The target is a HIRAN domain-containing protein from Bacteroidota.

Target sequence: MNRTHFFKYLFLGLTGLMFFRKSRGNAQDKRCEIRLCSPFVAGFQYYDGFDVRHLLCTDDLLFLKREPANARDCYAIEVFQGEAKLGYLPRDENKVVARMMDQGVKVKARIVDIDQEESYYHKIKMKVFYEI

Starting antibody Fv, heavy (HC) and light (LC) chains, each numbered sequentially: VH: DVQLQESGPSLVKPSQTLSLTCSVTGDSISRGRWSWIRKFPGNRLEYMGYVREYDSTYYNPSLKSRISITRDTSKNQYYLDLNSVTTEDTATYYCANHKLDYWGQGTLVTVSA VL: DIVLTQSPATLSVTPGNSVSLSCRASQSVRQMLHWYQQKSHESPRLLIKYANMLESGIPSRFRGRGRGTRFRLSINSVETEDFGMYFCQQKQFIPSTFGGGTKLEIK

Predicted starting complex, target first:
């Protein structure tokens, strides 16, 4: 599965059921999440992920940081839980997201699935999105 | 095992630049994050910042206009430059790896006229 | 910035007794809270990472607990080598910040 005039045409929303128990505050505080992609965290086993793997939960917010000086990939995007580096967005899914971040779009991520049966390394699936 | 060692002058005059070197053995600084921390009189610790792959840096906003952290991977050394120091910059300066499980011995830098 | 408040500032104890040191965060840092020991003329030593994970080589008499905003470091049966400064650190928010420390001293 996705910010110049080019990004207007990349907004392929993930259709899902928006279930509201009750709106809190007023409607102007509500934000829609526009999903860009749902990749696995690349390289999880090579950084801080194993130190924190038992602390990771579904719906945890992840911090994304551009690494444009990366000599192997100028579109590199690091993934963090707090200050713990979990890895990267996969190289084959990062270019559009990186360009959006470089244009000032606040791109976020959160954990949507954790494969806890992998004893050697975790498979952490995240939703990469922005809010409008 | 990783070892870190700070070096540099112990006395710096106000308005000058404080410059320190961290020499690392047992690991390569070409990968990972490499930090500077300082401890003020009165036991207050401050995380100053780090340098990492491709010479990318993070600086504590309290120091952003004055701090520079650089590295020389061929010497396996990284450096702290703190500009325009005052007596309030008197502290023990530590280098450490990102996880802060390996620290240098620390070097006291006094800023005094 | 996240303020970490450690209490008490000084704790006097007779060796063999147990103690508990407090660290309180100004907002939730989840479990991204670490504990360090610093003895006189030494560098800080990592004791506990992620609130409750004992660092390799640290005696089992040290135990961390807590989450969110309230954390404690316990030392069961304090030994003479345990005297010194103890600091907490949060790594959930940038900049990372330290507490003001608790001095553990002989009674």
């Amino acid at each position: 599965m996705n910010r110049t005039h080019f990004f207007k045409y990349l907004f392929l929303g993930l259709t899902g059921l928006m279930f509201f128990r009750k709106s809190r505050g007023n409607a102007q505080d509500k934000r829609c999440e526009i999903r860009l992609c749902s990749p696995f965290v690349a390289g999880f086993q090579y950084y801080d992920g194993f130190d924190v793997r038992h602390l990771l939960c579904t719906d945890d917010l992840l911090f994304l940081k551009r690494e444009p000086a990366n000599a192997r990939d100028c579109y590199a995007i690091e993934v963090f839980q707090g200050e713990a580096k979990l890895g990267y967005l996969p190289r084959d899914e990062n270019k559009v997201v990186a360009r959006m971040m470089d244009q000032g779009v606040k791109v976020k991520a959160r954990i949507v699935d954790i494969d806890q049966e992998e004893s050697y390394y975790h498979k952490i699936k995240m939703k990469v999105f922005y809010e409008i | 095992d990783v070892q870190l060692q700070e070096s540099g002058p112990s006395l710096v005059k106000p308005s000058q630049t404080l410059s320190l070197t961290c020499s690392v053995t047992g690991d390569s600084i070409s990968r990972g994050r490499w930090s500077w921390i300082r401890k003020f009189p009165g036991n207050r610790l401050e995380y100053m910042g780090y340098v990492r792959e491709y010479d990318s840096t993070y600086y504590n906003p309290s120091l952003k206009s004055r701090i520079s952290i650089t590295r020389d991977t061929s010497k396996n050394q990284y450096y702290l430059d703190l500009n325009s120091v005052t007596t309030e910059d008197t502290a023990t300066y530590y280098c450490a790896n990102h996880k802060l499980d390996y620290w240098g011995q620390g070097t006291l830098v006094t800023v005094s006229a | 910035d996240i303020v970490l408040t450690q209490s008490p500032a000084t704790l006097s104890v007779t060796p063999g007794n147990s103690v508990s040191l407090s660290c309180r965060a100004s907002q939730s840092v989840r479990q991204m809270l670490h504990w360090y020991q610093q003895k006189s003329h030494e560098s800080p030593r990592l004791l506990i990472k992620y609130a409750n994970m004992l660092e390799s080589g640290i005696p089992s008499r040290f135990r961390g607990r807590g989450r969110g905003t309230r954390f404690r470091l316990s030392i069961n049966s304090v030994e003479t080598e345990d005297f010194g400064m103890y600091f907490c650190q949060q790594k959930q928010f940038i900049p990372s910040t330290f507490g003001g420390g608790t001095k553990l001293e002989i009674k």

All structures and outcomes here are computational predictions, and binding has not been measured.

In trial 1, HC Y54->G / HC L100->N / LC M32->F ranks lower than the starting design, which serves as the reference until a variant outranks it. HC Y54 lies against target loop residues E67, A69 and N70, whereas HC L100 has no stable contact and LC M32 only grazes the target. The variant cannot be placed reliably, so loss of the tyrosine ring is only a plausible cause.

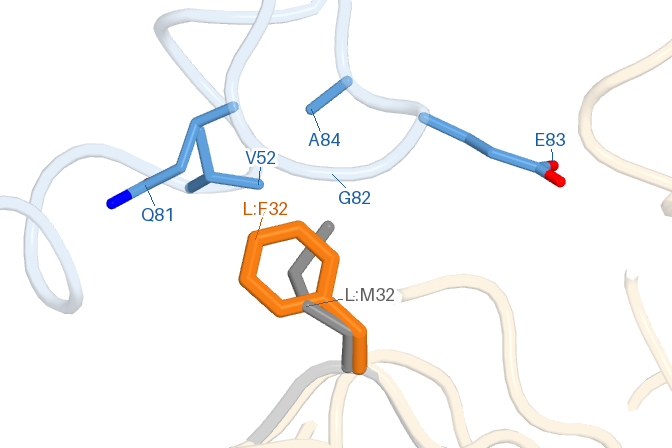
LC M32->F near target V52 and Q81 to A84, with the old side chain in gray, the new in orange and target residues in blue. These views use one predicted model apiece and draw its polar contacts as dashes; the description keeps to bonds found in a majority of the models.

Trial 2, HC Y54->F / HC K99->H / LC Q92->E, is expected to hurt. Its binding geometry is uncertain. Phenylalanine preserves the ring, but a mostly neutral histidine would weaken the salt bridge from HC K99 to target D51, and the glutamate adds negative charge near an acidic surface.

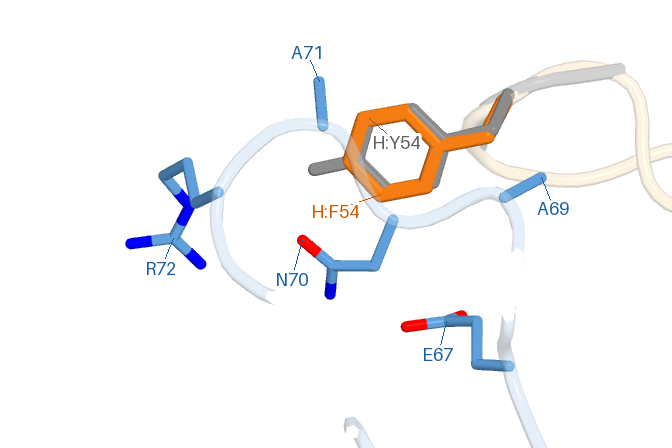
HC Y54->F overlaid on the reference pose, beside target E67 and A69 to R72.

With HC H98->K / LC F93->Y / LC S96->R, trial 3 ranks lower. All three original residues brush target E83, and HC H98 also approaches target D48. Positive charges might seem suitable here, but no dependable pose emerges, and these faint contacts do not explain the result.

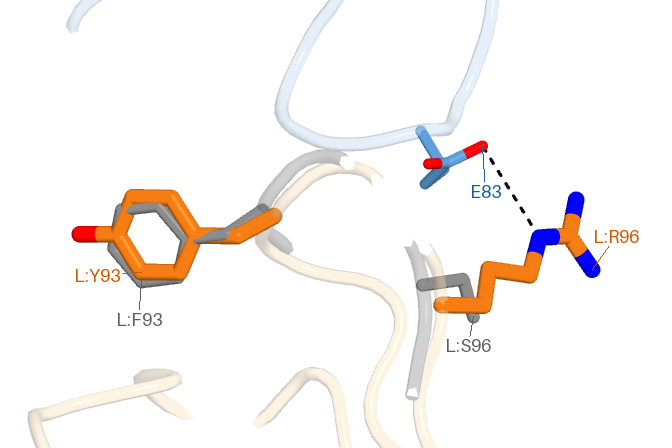
LC S96->R and LC F93->Y around target E83.

Trial 4 introduces LC Q31->Y / LC Y50->W / LC S96->T and ranks lower. In the reference, LC Y50 rests on helical target residues D51, V52 and L55, and LC Q31 shares the contact with L55. Two larger side chains may crowd this patch, although the new contacts are unresolved.

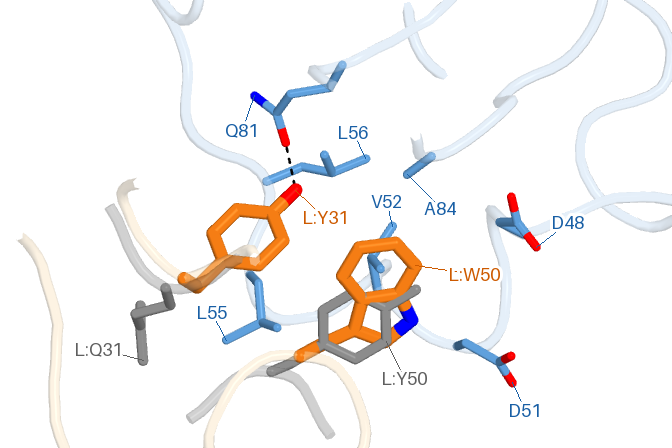
LC Y50->W and LC Q31->Y at the target surface around D51, V52 and L55.

The mutations of trial 5, LC Y50->N / LC I94->L / LC P95->N, are expected to hurt. The model settles on no clear arrangement. Asparagine would cover less of the target helix than LC Y50 does, and removing LC P95, which has no steady contact, could loosen CDR-L3.

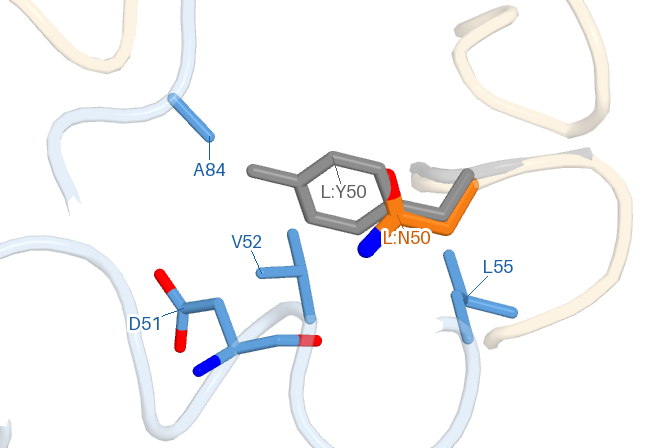
LC Y50->N overlaid on the reference pose, with target D51, V52, L55 and A84.

In trial 6, HC Y54->W / HC H98->N / LC K91->S ranks far higher and becomes the reference. HC W54 keeps the contacts with target E67 and N70 and exchanges A69 for A71 and R72, suggesting that the broader ring covers this loop better. HC N98 hydrogen-bonds to target D48, which the histidine hardly reached. LC S91 retains the lysine's packing and backbone-to-backbone hydrogen bond with target E83.

Nearby charges rearrange. HC E53 gains a salt bridge to target K85 but approaches the like-charged E78. HC R52 settles against target K85 and moves away from both K65 and its former partner E67, while HC R33 loses its bridge to target D48. No single mutation can be credited with the gain.

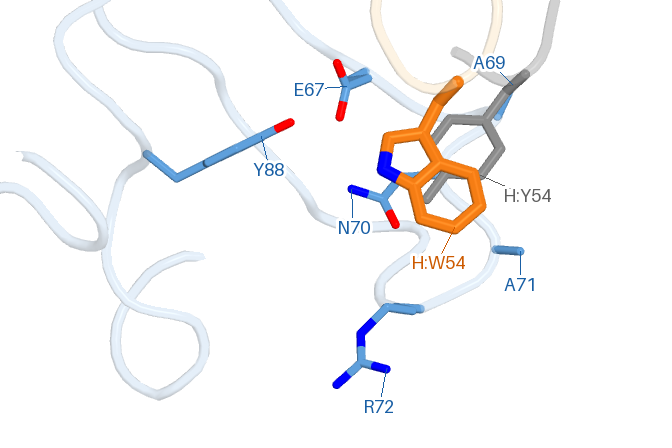
HC Y54->W among target E67, A69 to R72 and Y88.

Trial 7, HC R52->L / LC Y50->F / LC S96->Q, ranks far lower than this new reference. Leucine cannot reproduce the salt bridge from HC R52 to target E78, which is a likely cost. LC Y50 also loses its hydroxyl beside target V52 and L55, and replacing LC S96 may disturb its backbone hydrogen bond to target E83. The predicted complex is too uncertain to show what survives.

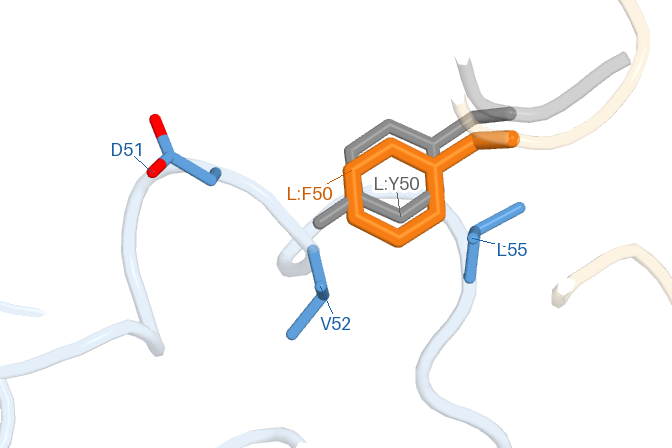
LC Y50->F beside target D51, V52 and L55.

In trial 8, HC K99->R / LC R30->K / LC I94->M is expected to help, and all three mutations are carried into the reference. Both exchanges of basic residues preserve salt bridges, HC R99 with target D51 and LC K30 with target D60, although the lysine gives up a hydrogen bond to the backbone of target L55. LC M94 leans on target E83, where isoleucine touched F63. HC R33 now bridges to both target D48 and E83 and packs against the latter, so some of the benefit may be indirect.

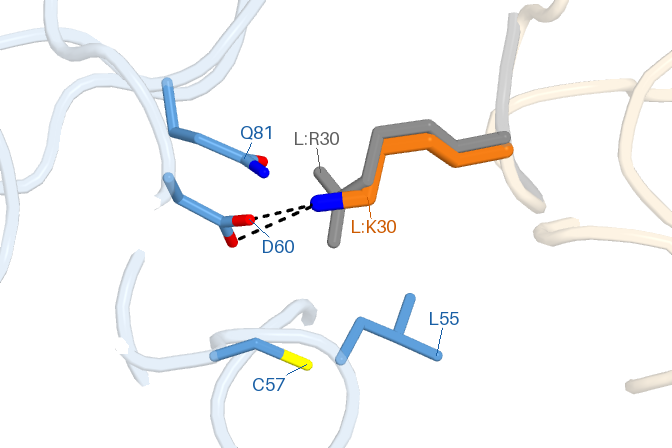
LC R30->K with target L55, C57, D60 and Q81.

Trial 9 combines HC R33->Y / HC T57->D / LC Q92->N and ranks far lower. HC Y33 keeps the hydrogen bond to the backbone of target E83 but forfeits both of arginine's salt bridges, probably the main penalty. HC D57 preserves a backbone hydrogen bond to target K65, and LC position 92 stays peripheral. HC E53 also loses contact with target Y47.

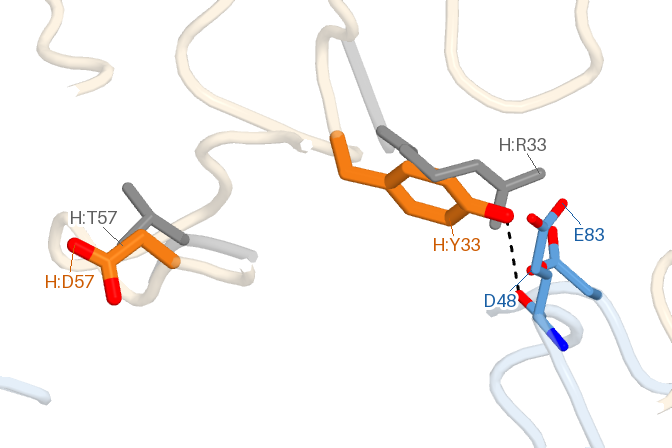
HC R33->Y and HC T57->D, shown with target D48 and E83.

For trial 10, HC R33->N / HC W54->M / LC S91->K is expected to hurt substantially. The short, neutral HC N33 scarcely reaches target E83 and makes neither salt bridge. HC M54 still lies along the target loop but misses A71, while LC K91 holds target E83 as serine did. A new bridge from HC R52 to target D48 apparently fails to offset the lost charge pairing and aromatic surface.

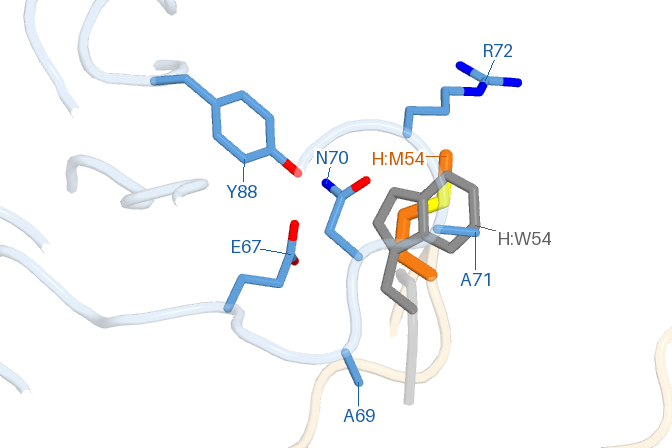
HC W54->M beside target E67, A69 to R72 and Y88.

Trial 11, HC W54->Y / HC N98->D / LC K30->R, ranks far lower. HC D98 replaces a hydrogen bond to target D48 with a negative charge close to both D48 and D51, and HC R33 loses its bridge to D48, making repulsion a reasonable explanation. HC Y54 drops target A71 but hydrogen-bonds to R72, and LC R30 recovers its bond to the backbone of target L55.

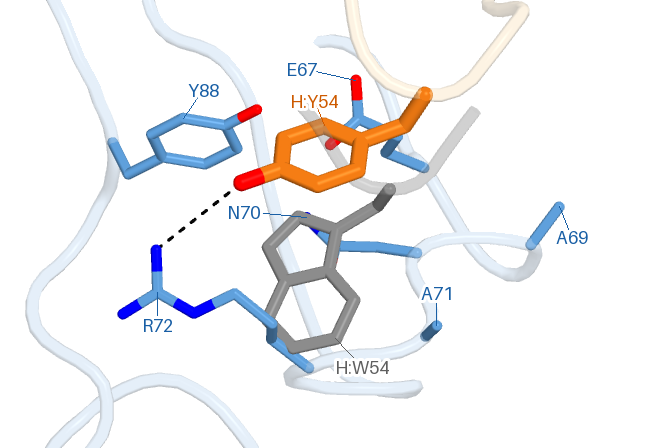
HC W54->Y facing target E67, A69 to R72 and Y88.

With HC R33->K / HC W54->Y / HC N98->H, trial 12 ranks far lower. HC K33 pairs with target E83 but not D48, and HC Y54 retains only R72 of the target loop. The bridges from HC R52 to target E78 and from HC E53 to target K85 also disappear. These losses seem to outweigh the gains, which include hydrogen bonds from HC H98 to both target D48 and D51.

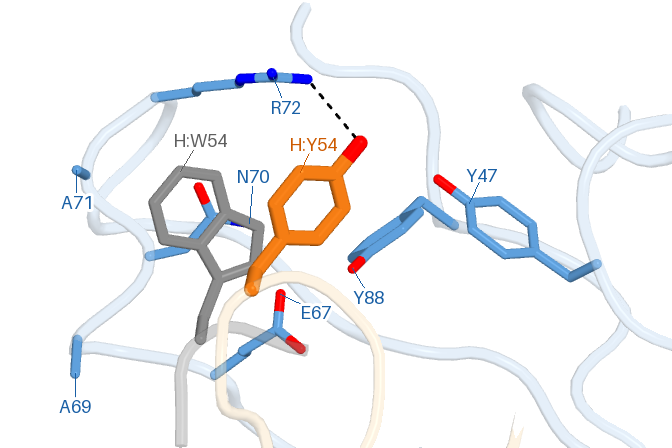
HC W54->Y with target Y47, E67, A69 to R72 and Y88.

In trial 13, HC S56->G / HC N98->Y / LC S91->E is expected to hurt considerably. Glycine removes the hydrogen bond to target E78, and HC Y98 bonds to the backbone of target E83 instead of to D48. LC E91 keeps serine's contacts but places an acid near target E83. The pose shifts, perhaps to accommodate the tyrosine, bringing HC R52 near the like-charged target K65 and HC E53 near target E67.

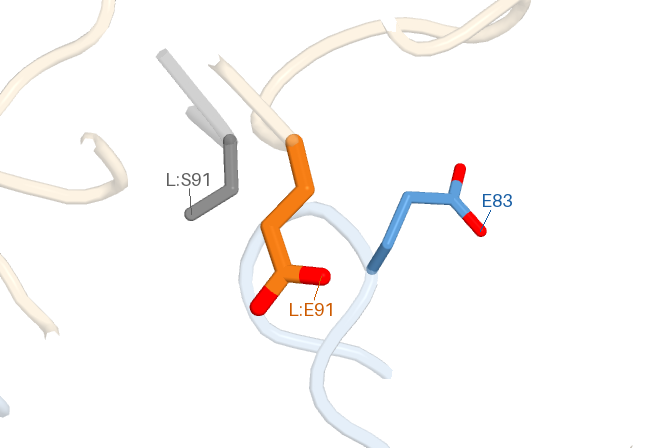
LC S91->E next to target E83.

Trial 14, HC R31->G / HC E53->K / LC S91->Y, ranks far lower. In the reference, HC R31 hydrogen-bonds to the backbone of target Y46, and HC E53 pairs with target K85. Glycine would remove the first interaction and lysine would make the second repulsive, while tyrosine may crowd target E83. Without a reliable pose, these remain inferences.

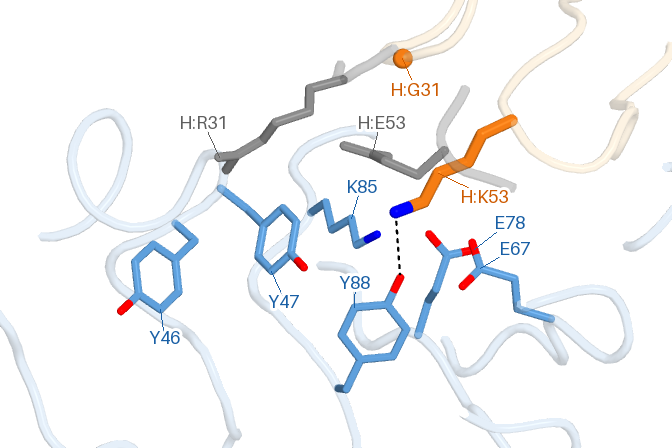
HC E53->K and HC R31->G near target Y46, Y47, E78 and K85.

The best design is that of trial 8, which carries HC Y54->W / HC H98->N / HC K99->R / LC R30->K / LC K91->S / LC I94->M. It ranks far higher than the start, and its interface is predicted with confidence.

Its sequence: VH: DVQLQESGPSLVKPSQTLSLTCSVTGDSISRGRWSWIRKFPGNRLEYMGYVREWDSTYYNPSLKSRISITRDTSKNQYYLDLNSVTTEDTATYYCANNRLDYWGQGTLVTVSA VL: DIVLTQSPATLSVTPGNSVSLSCRASQSVKQMLHWYQQKSHESPRLLIKYANMLESGIPSRFRGRGRGTRFRLSINSVETEDFGMYFCQQSQFMPSTFGGGTKLEIK

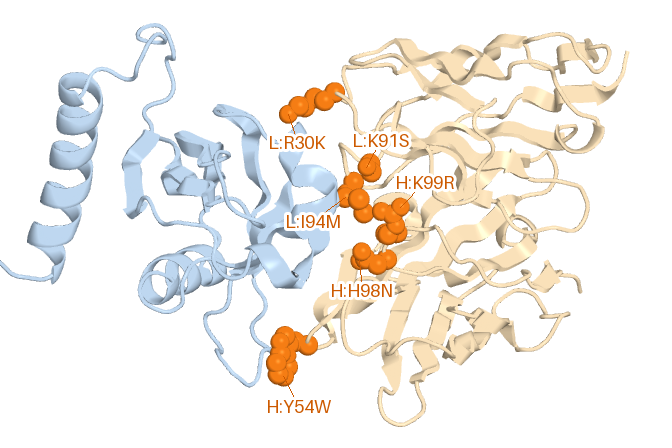
The whole final complex, with the target in pale blue, the binder in pale orange and side chains that differ from the start as orange spheres.

The predictions favor a binder that meets this target's acidic residues with well-placed positive charges: arginine at HC 33 for target D48 and E83, at HC 52 for E78 and at HC 99 for D51, and lysine at LC 30 for D60. Target K85 calls for the opposite charge, a glutamate at HC 53. Aromatic side chains cover two patches, tryptophan at HC 54 on the target loop from E67 to R72 and tyrosine at LC 50 on target D51, V52 and L55. Compact polar residues supply hydrogen bonds: asparagine at HC 98 to target D48, serine at HC 56 to E78, and serine at LC 91, through its backbone, to E83.

Because mutations always come in groups, each preference is provisional. On that footing, the predictions argue against replacing HC R33 or R52, shrinking the ring at HC 54, altering LC Y50, reversing the charge at HC 53, or placing acidic or bulky side chains at HC 98 and LC 91.